The target is an ANTAR domain-containing protein from Myxococcia, and the sequence shown may be just one domain of it.

Target: MTPSDPEKTYDRELGVVEALTAVAQQCPHAGIRSHAETALARLAEGGPEVLPQQAFLVLSTIAGWRGERAQQVKRSLRAFLDKHGGAART

Starting nanobody, numbered sequentially along the chain: QVQLQESGGGLVQAGGSLRLSCAGSGRTLFGYYAAWFRQAPGKEREFVSSIVIGVGLTVYRDSVKGRFTIARDNAANAVYLQMNSLKPEDTAVYYCAAFIDGLFKTYWGQGTQVTVSS

Folding the sequences together gives this model.
């Protein structure tokens, strides 16, 4: 039995809401966190139909966020938009 | 396939309390948006409350603020609506909805009747 390891891994693809939550809680840039907080507020108010546009807008703001968590989030948002975000591709 | 089931409805006197529960079956509710709606006879279905579970962000219809609380059940795969200080105008069929994040699909329950007598 291996000892407990506090190191986190970031291999799993996140769902779209999970990814937006990670931006809001973990991105070091306050302006970017604010965009993700707005996206989650719009989800709470307007329901899940807002998610393709909000994911697109947030993804467009996080290019400068670096690290393993940031890469996981970017991959996850891109994967969501590839599947469900027709407008984001234009 | 996800199926949602509401429970906890019933008849209660004005000023009383009820707790509605919305539980998933089949798959784990891996989605971080859930909501309650209600529909009274002769009226359109109306929004009551929502939660973005991961951050705990909640929204309430103005007429229920301070009386109703939406929250995740600690056991997971469930959301509840605590309804306090109930009024006759709260009488309706209550429906839960859950968004399944990985499936990008919203599921609805069958509804549970809440009747508040004066």
């Amino acid at each position: 039995m291996t000892p407990s390891d506090p190191e986190k891994t970031y291999d799993r693809e996140l769902g779209v809401v999970e990814a937006l939550t990670a931006v809001a809680q973990q991105c070091p840039h306050a302006g970017i966190r604010s965009h993700a907080e707005t996206a989650l507020a719009r989800l709470a108010e307007g329901g899940p139909e807002v998610l393709p546009q909000q994911a697109f807008l947030v993804l467009s703001t996080i290019a400068g966020w670096r690290g393993e968590r940031a890469q996981q989030v970017k991959r996850s948002l891109r994967a969501f938009l590839d599947k469900h975000g027709g407008a984001a591709r234009t | 396939q996800v199926q949602l089931q509401e429970s906890g409805g019933g008849l209660v006197q004005a000023g009383g309390s009820l707790r509605l529960s919305c539980a998933g079956s089949g798959r784990t509710l891996f989605g971080y948006y859930a909501a309650w709606f209600r529909q009274a006879p002769g009226k359109e279905r109306e929004f009551v409350s929502s939660i973005v579970i991961g951050v705990g962000l909640t929204v309430y219809r103005d007429s229920v603020k301070g009386r109703f609380t939406i929250a995740r059940d600690n056991a997971a795969n469930a959301v509840y609506l605590q309804m306090n200080s109930l009024k006759p105008e709260d009488t309706a069929v209550y429906y839960c909805a859950a968004f399944i994040d990985g499936l990008f699909k919203t599921y609805w329950g069958q509804g549970t009747q809440v009747t508040v007598s004066s």

Every structure and every effect on binding described here is predicted by computation rather than measured.

## Glutamate at 101

What does D101->E do in the nanobody's CDR3?

Predicted affinity decreases sharply. D101 lies against the target's G15, V16 and V17, where a loop runs into a helix, and hydrogen-bonds to the backbone of V16, V17 and E18. Glutamate keeps the charge but loses the bond to E18 and the close fit against V16. Backbone NH groups at the start of a helix suit a carboxylate, and the longer side chain probably places it poorly. The starting sequence remains the working design.

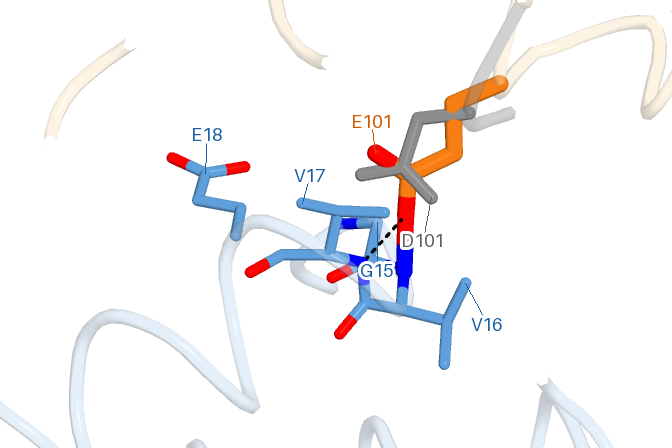
D101->E beside the target's G15, V16, V17 and E18, with the old side chain gray, the new one orange and target residues blue. In every panel, a dashed line is a polar contact in that particular model; only those that persist from model to model count as bonds in the text.

## Positions 30 and 57

How does the nanobody take F30->I + L57->F?

The pair is predicted to be tolerated, with no clear gain, and is not kept. Position 30 in CDR1 has no steady hold on the target with either residue. In CDR2, L57 rests on the target's L40, A41 and A44. Phenylalanine trades A44 for E37, while the binder's V55 loses touch with the target's T21. These gains and losses may roughly cancel.

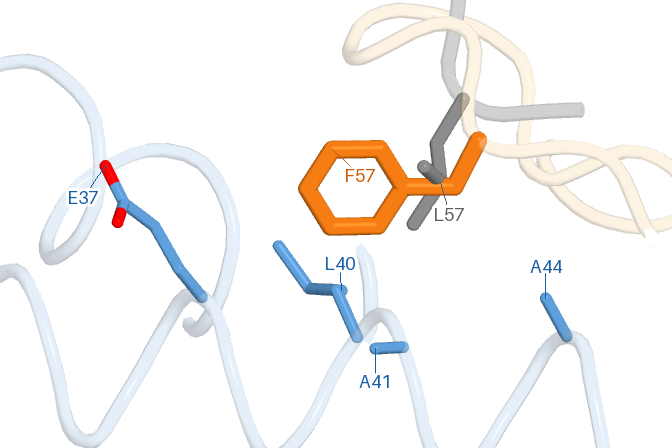
L57->F with the target's E37, L40, A41 and A44.

## Positions 32 and 104

What comes of Y32->K + F104->Y?

Predicted affinity increases, and this variant becomes the working design. In CDR1, Y32 touches the target's V17 and E18, whereas lysine touches only V17. In CDR3, tyrosine occupies the same patch as F104, formed by the target's L51, P52, F80 and H84. Lysine may suit the acidic neighborhood of E18, and tyrosine adds a polar edge to the ring, but no new salt bridge or hydrogen bond appears. The contacts do not explain the gain, and neither substitution can be credited alone.

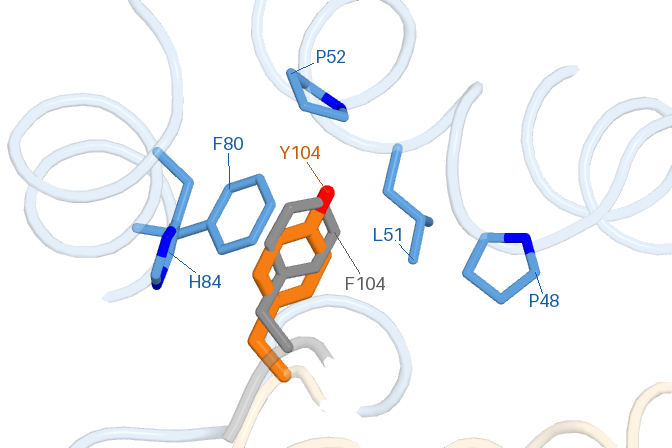
F104->Y among the target's P48, L51, P52, F80 and H84.

## Positions 33 and 101

Can the working design accommodate Y33->L + D101->S?

The combination is predicted to be severely damaging and is dropped. The variant has no reliable placement on the target, so its contacts cannot be read. In the working design, Y33 of CDR1 lies against the target's L43, G47 and P48, while D101 bonds to the backbone of V16 through E18. Losing a ring and a carboxylate together could loosen both sites, though this variant cannot divide the blame.

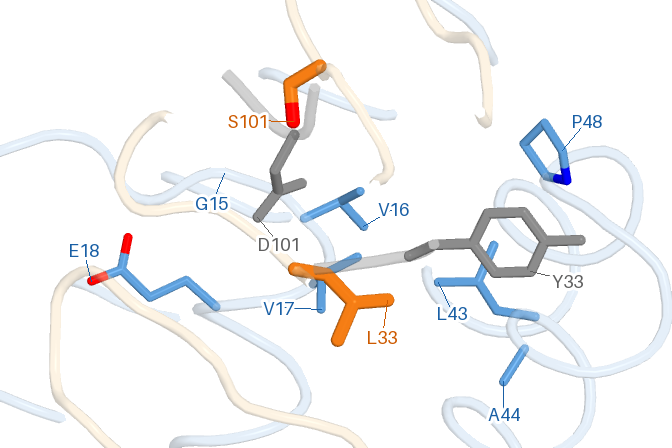
D101->S + Y33->L with the target's G15 through E18, L43, A44 and P48.

## Glycine at 33

What happens with Y33->G alone?

Predicted affinity is far lower, and no dependable binding arrangement emerges. Glycine leaves no side chain to cover the target's L43, G47 and P48, and it also makes the binder's backbone more flexible. The tyrosine ring probably supplies a broad surface that this largely nonpolar patch needs. Y33 stays.

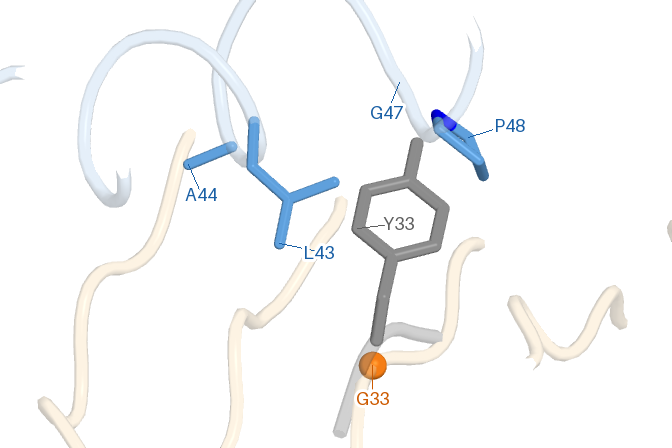
Y33->G laid onto the earlier design's pose, near the target's L43, A44, G47 and P48.

## Aspartate at 100

Does I100->D in CDR3 make a difference?

Predicted affinity is essentially unchanged, so the working design keeps isoleucine. Neither residue makes lasting contact with the target, although the binder's K32 now also touches the target's E18. Position 100 sits between the contact residues F99 and D101, yet it accepts a switch from hydrophobic to charged, presumably because its side chain lies outside the interface.

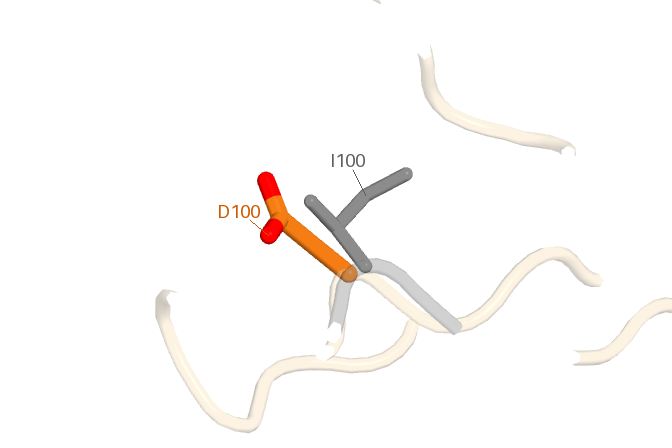
I100->D, with no target residue close enough to be drawn.

## Asparagine at 106

What is the effect of T106->N in CDR3?

The modelled interaction gets weaker, and the substitution is set aside. Threonine and asparagine both only graze the target's P48, so the contacts offer no explanation. One possibility is that the branched threonine helps hold the base of CDR3 in shape.

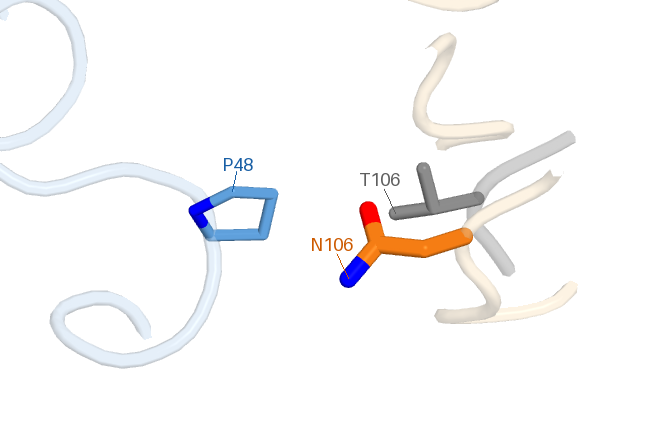
T106->N near the target's P48.

## Positions 54 and 57

How does G54->R + L57->K in CDR2 fare?

It is predicted to weaken binding greatly and is not carried forward. Beforehand, G54 just brushes the target's Q25, and L57 rests against L40 and A41. Afterward, the nanobody cannot be placed with confidence. Arginine may crowd a spot that held no side chain, and lysine may bring a charge to a nonpolar surface, but this variant does not separate the two effects.

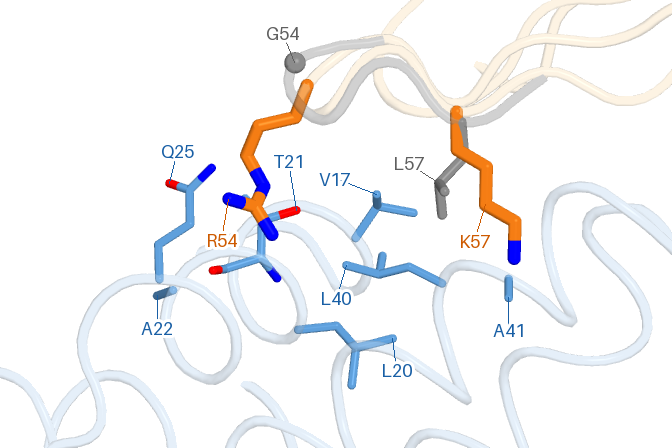
L57->K + G54->R laid onto the earlier design's pose, near the target's T21, Q25, L40 and A41.

## Arginine at 33

Can Y33->R stand in for the tyrosine?

Predicted affinity decreases steeply, so Y33 is retained. Arginine still reaches the target's L43 and G47, and it adds a hydrogen bond to the backbone of L43, but it loses P48. Aromatic rings often stack well against proline, and the new bond apparently cannot make up for replacing that ring with a flexible, charged chain.

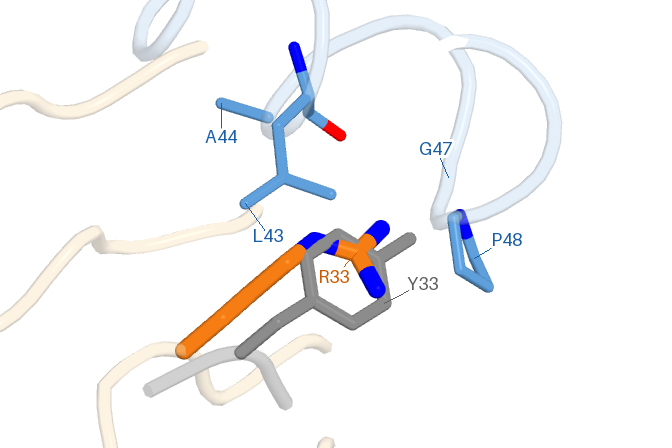
Y33->R beside the target's L43, A44, G47 and P48.

## Aspartate at 33

And what of Y33->D?

This is predicted to be highly damaging, with no trustworthy model of the complex, and it is discarded. Aspartate is probably too short to span the target's L43, G47 and P48 as tyrosine does, and those residues offer no positive charge to pair with it.

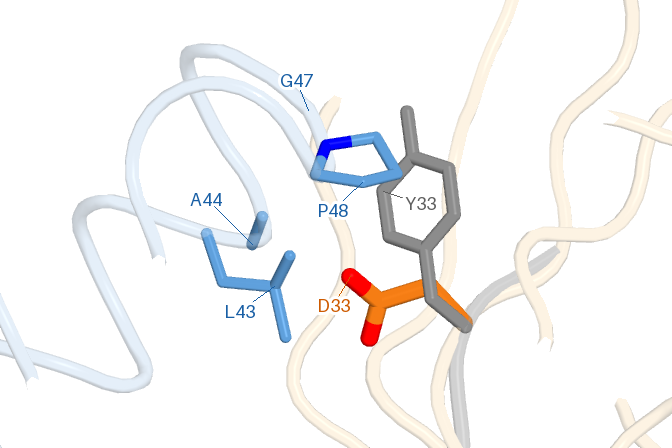
Y33->D laid onto the earlier design's pose, with the target's L43, A44, G47 and P48.

## Lysine at 101

What follows from reversing a charge with D101->K?

The modelled interaction gets much weaker, and the nanobody's position becomes uncertain. D101 sits near the like charge of the target's E18, so lysine might look like a natural partner. However, it cannot accept hydrogen bonds from the backbone of V16, V17 and E18, and a positive charge is generally ill suited to the start of a helix. Those bonds seem to outweigh any repulsion, and D101 stays.

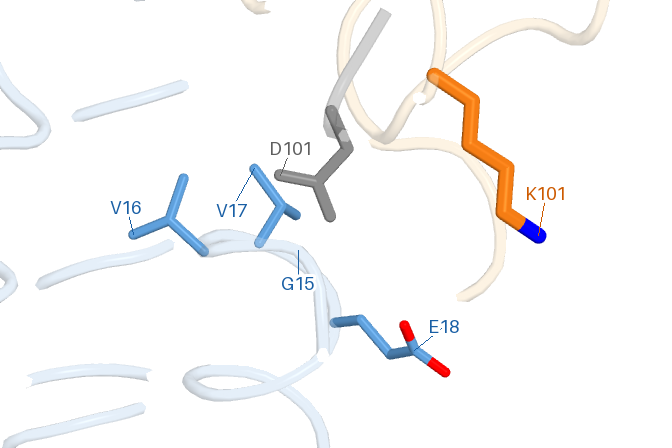
D101->K laid onto the earlier design's pose, with the target's G15, V16, V17 and E18.

## Arginine at 54

What does G54->R do by itself?

Predicted affinity is much lower, and the variant is dropped. Where glycine lightly touches the target's Q25, arginine finds no steady partner, and the nanobody shifts on the target. The long, charged side chain probably does not fit in the original arrangement. This substitution could be enough to explain the earlier loss with G54->R + L57->K, which leaves the effect of lysine at 57 unknown.

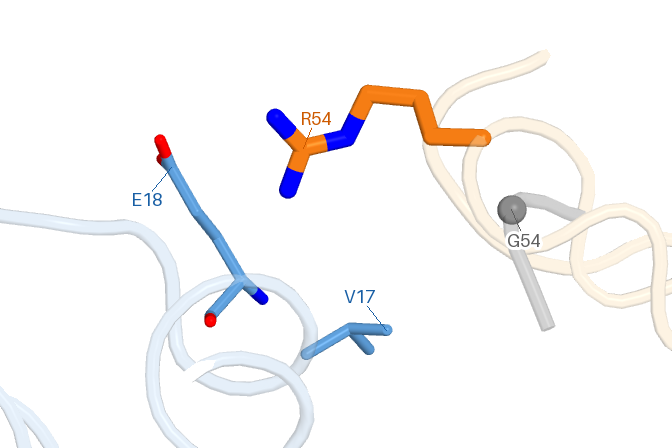
G54->R with the target's V17 and E18.

## Positions 59 and 101

Where does V59->I + D101->P lead?

The pair is predicted to weaken binding drastically and is not adopted. The nanobody docks differently: position 59 in CDR2 moves from the target's A44 and E45 to R42 and Q53, and position 101 leaves G15 through E18 for G85 and G86. Proline cannot reproduce aspartate's hydrogen bonds and constrains the loop. That makes it the likelier cause, though the isoleucine is not tried separately.

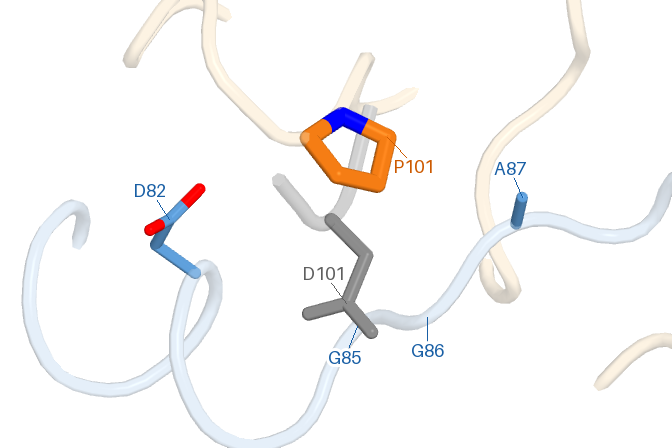
D101->P with the old binder laid onto the new pose, near the target's D82, G85, G86 and A87.

## Leucine at 33

How does Y33->L behave without a second substitution?

Predicted affinity decreases by a wide margin, and tyrosine remains in the working design. Leucine touches the target's L43 and A44 but gives up G47 and P48. Being hydrophobic therefore seems insufficient here. Taken with glycine, arginine and aspartate, the result suggests a need for a large, flat side chain that extends to P48.

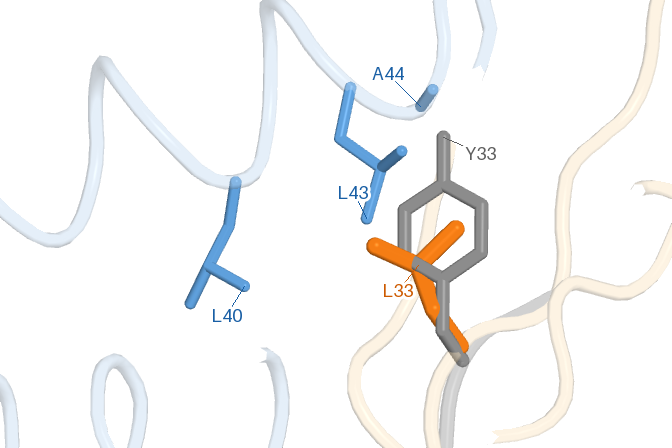
Y33->L with the old binder laid onto the new pose, beside the target's L40, L43 and A44.

## Threonine at 54

What changes with G54->T?

The substitution is predicted to be advantageous and joins the working design. In place of glycine's glancing contact with the target's Q25, threonine nestles against T21 and hydrogen-bonds to it. Nearby, the binder's V55 takes over contact with the target's L40 from L57. A compact polar side chain seems to fill a space that cannot hold arginine.

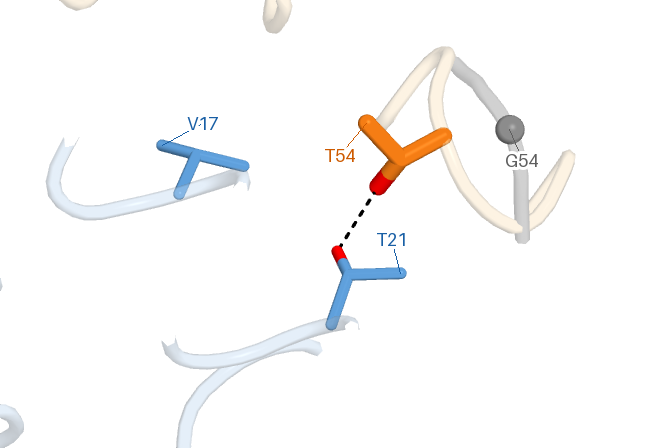
G54->T beside the target's V17 and T21.

## Positions 55 and 101

What is the result of V55->F + D101->T?

The modelled interaction gets far weaker, so the working design stands. In CDR2, V55 touches the target's L40, and phenylalanine spreads further, onto T21, A24, Q25 and E37. Threonine at 101 remains against the target's G15 and V16 but loses V17 and all of aspartate's backbone hydrogen bonds. That loss is the likely cause, given the other variants at 101, although the phenylalanine's own effect is unknown.

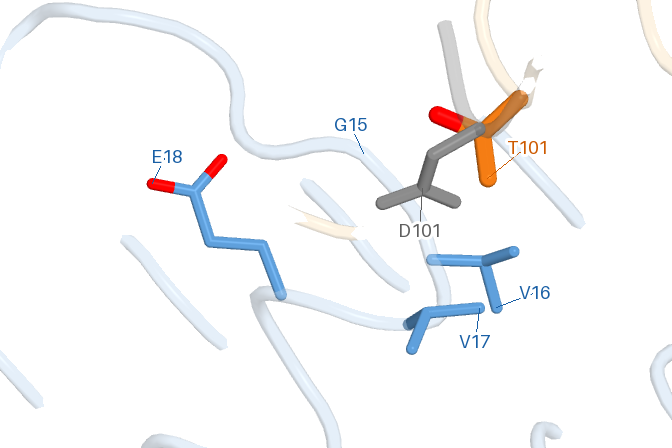
D101->T with the target's G15, V16, V17 and E18.

## The resulting design

The best design overall carries Y32->K + G54->T + F104->Y. Its predicted affinity is higher than that of the starting nanobody, and its interface is modelled with confidence.

Final nanobody: QVQLQESGGGLVQAGGSLRLSCAGSGRTLFGKYAAWFRQAPGKEREFVSSIVITVGLTVYRDSVKGRFTIARDNAANAVYLQMNSLKPEDTAVYYCAAFIDGLYKTYWGQGTQVTVSS

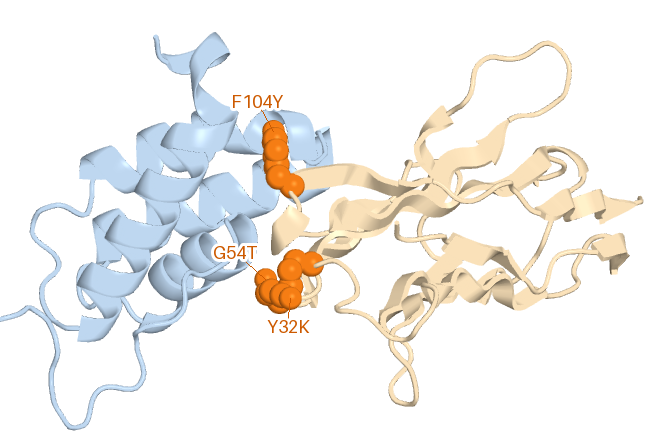
The whole final complex, with the target pale blue, the binder pale orange and the side chains that differ from the start as orange spheres.

## What does this target want from a binder?

The predictions favor keeping two anchors. One is aspartate at binder position 101, whose short acidic side chain suits the backbone of the target's V16 through E18. The other is tyrosine at 33, covering the target's L43, G47 and P48. They also favor a small polar residue at 54, where threonine bonds to the target's T21, and K32 together with Y104.

Around these, the modelled interface is mostly nonpolar. The binder's F99 meets the target's V16, V17, P48 and L51, and Y104 meets L51, P52, F80 and H84. In CDR2, V52, V55, L57 and V59 line the target helix from L40 to E45, while S50 bonds to the backbone of A44. Positions 30, 57 and 100 appear to allow some variation.

The predictions argue against lengthening the side chain or reversing the charge at 101, against small, aliphatic or charged replacements at 33, and against arginine at 54 or asparagine at 106. New contacts are unlikely to compensate for losing either anchor.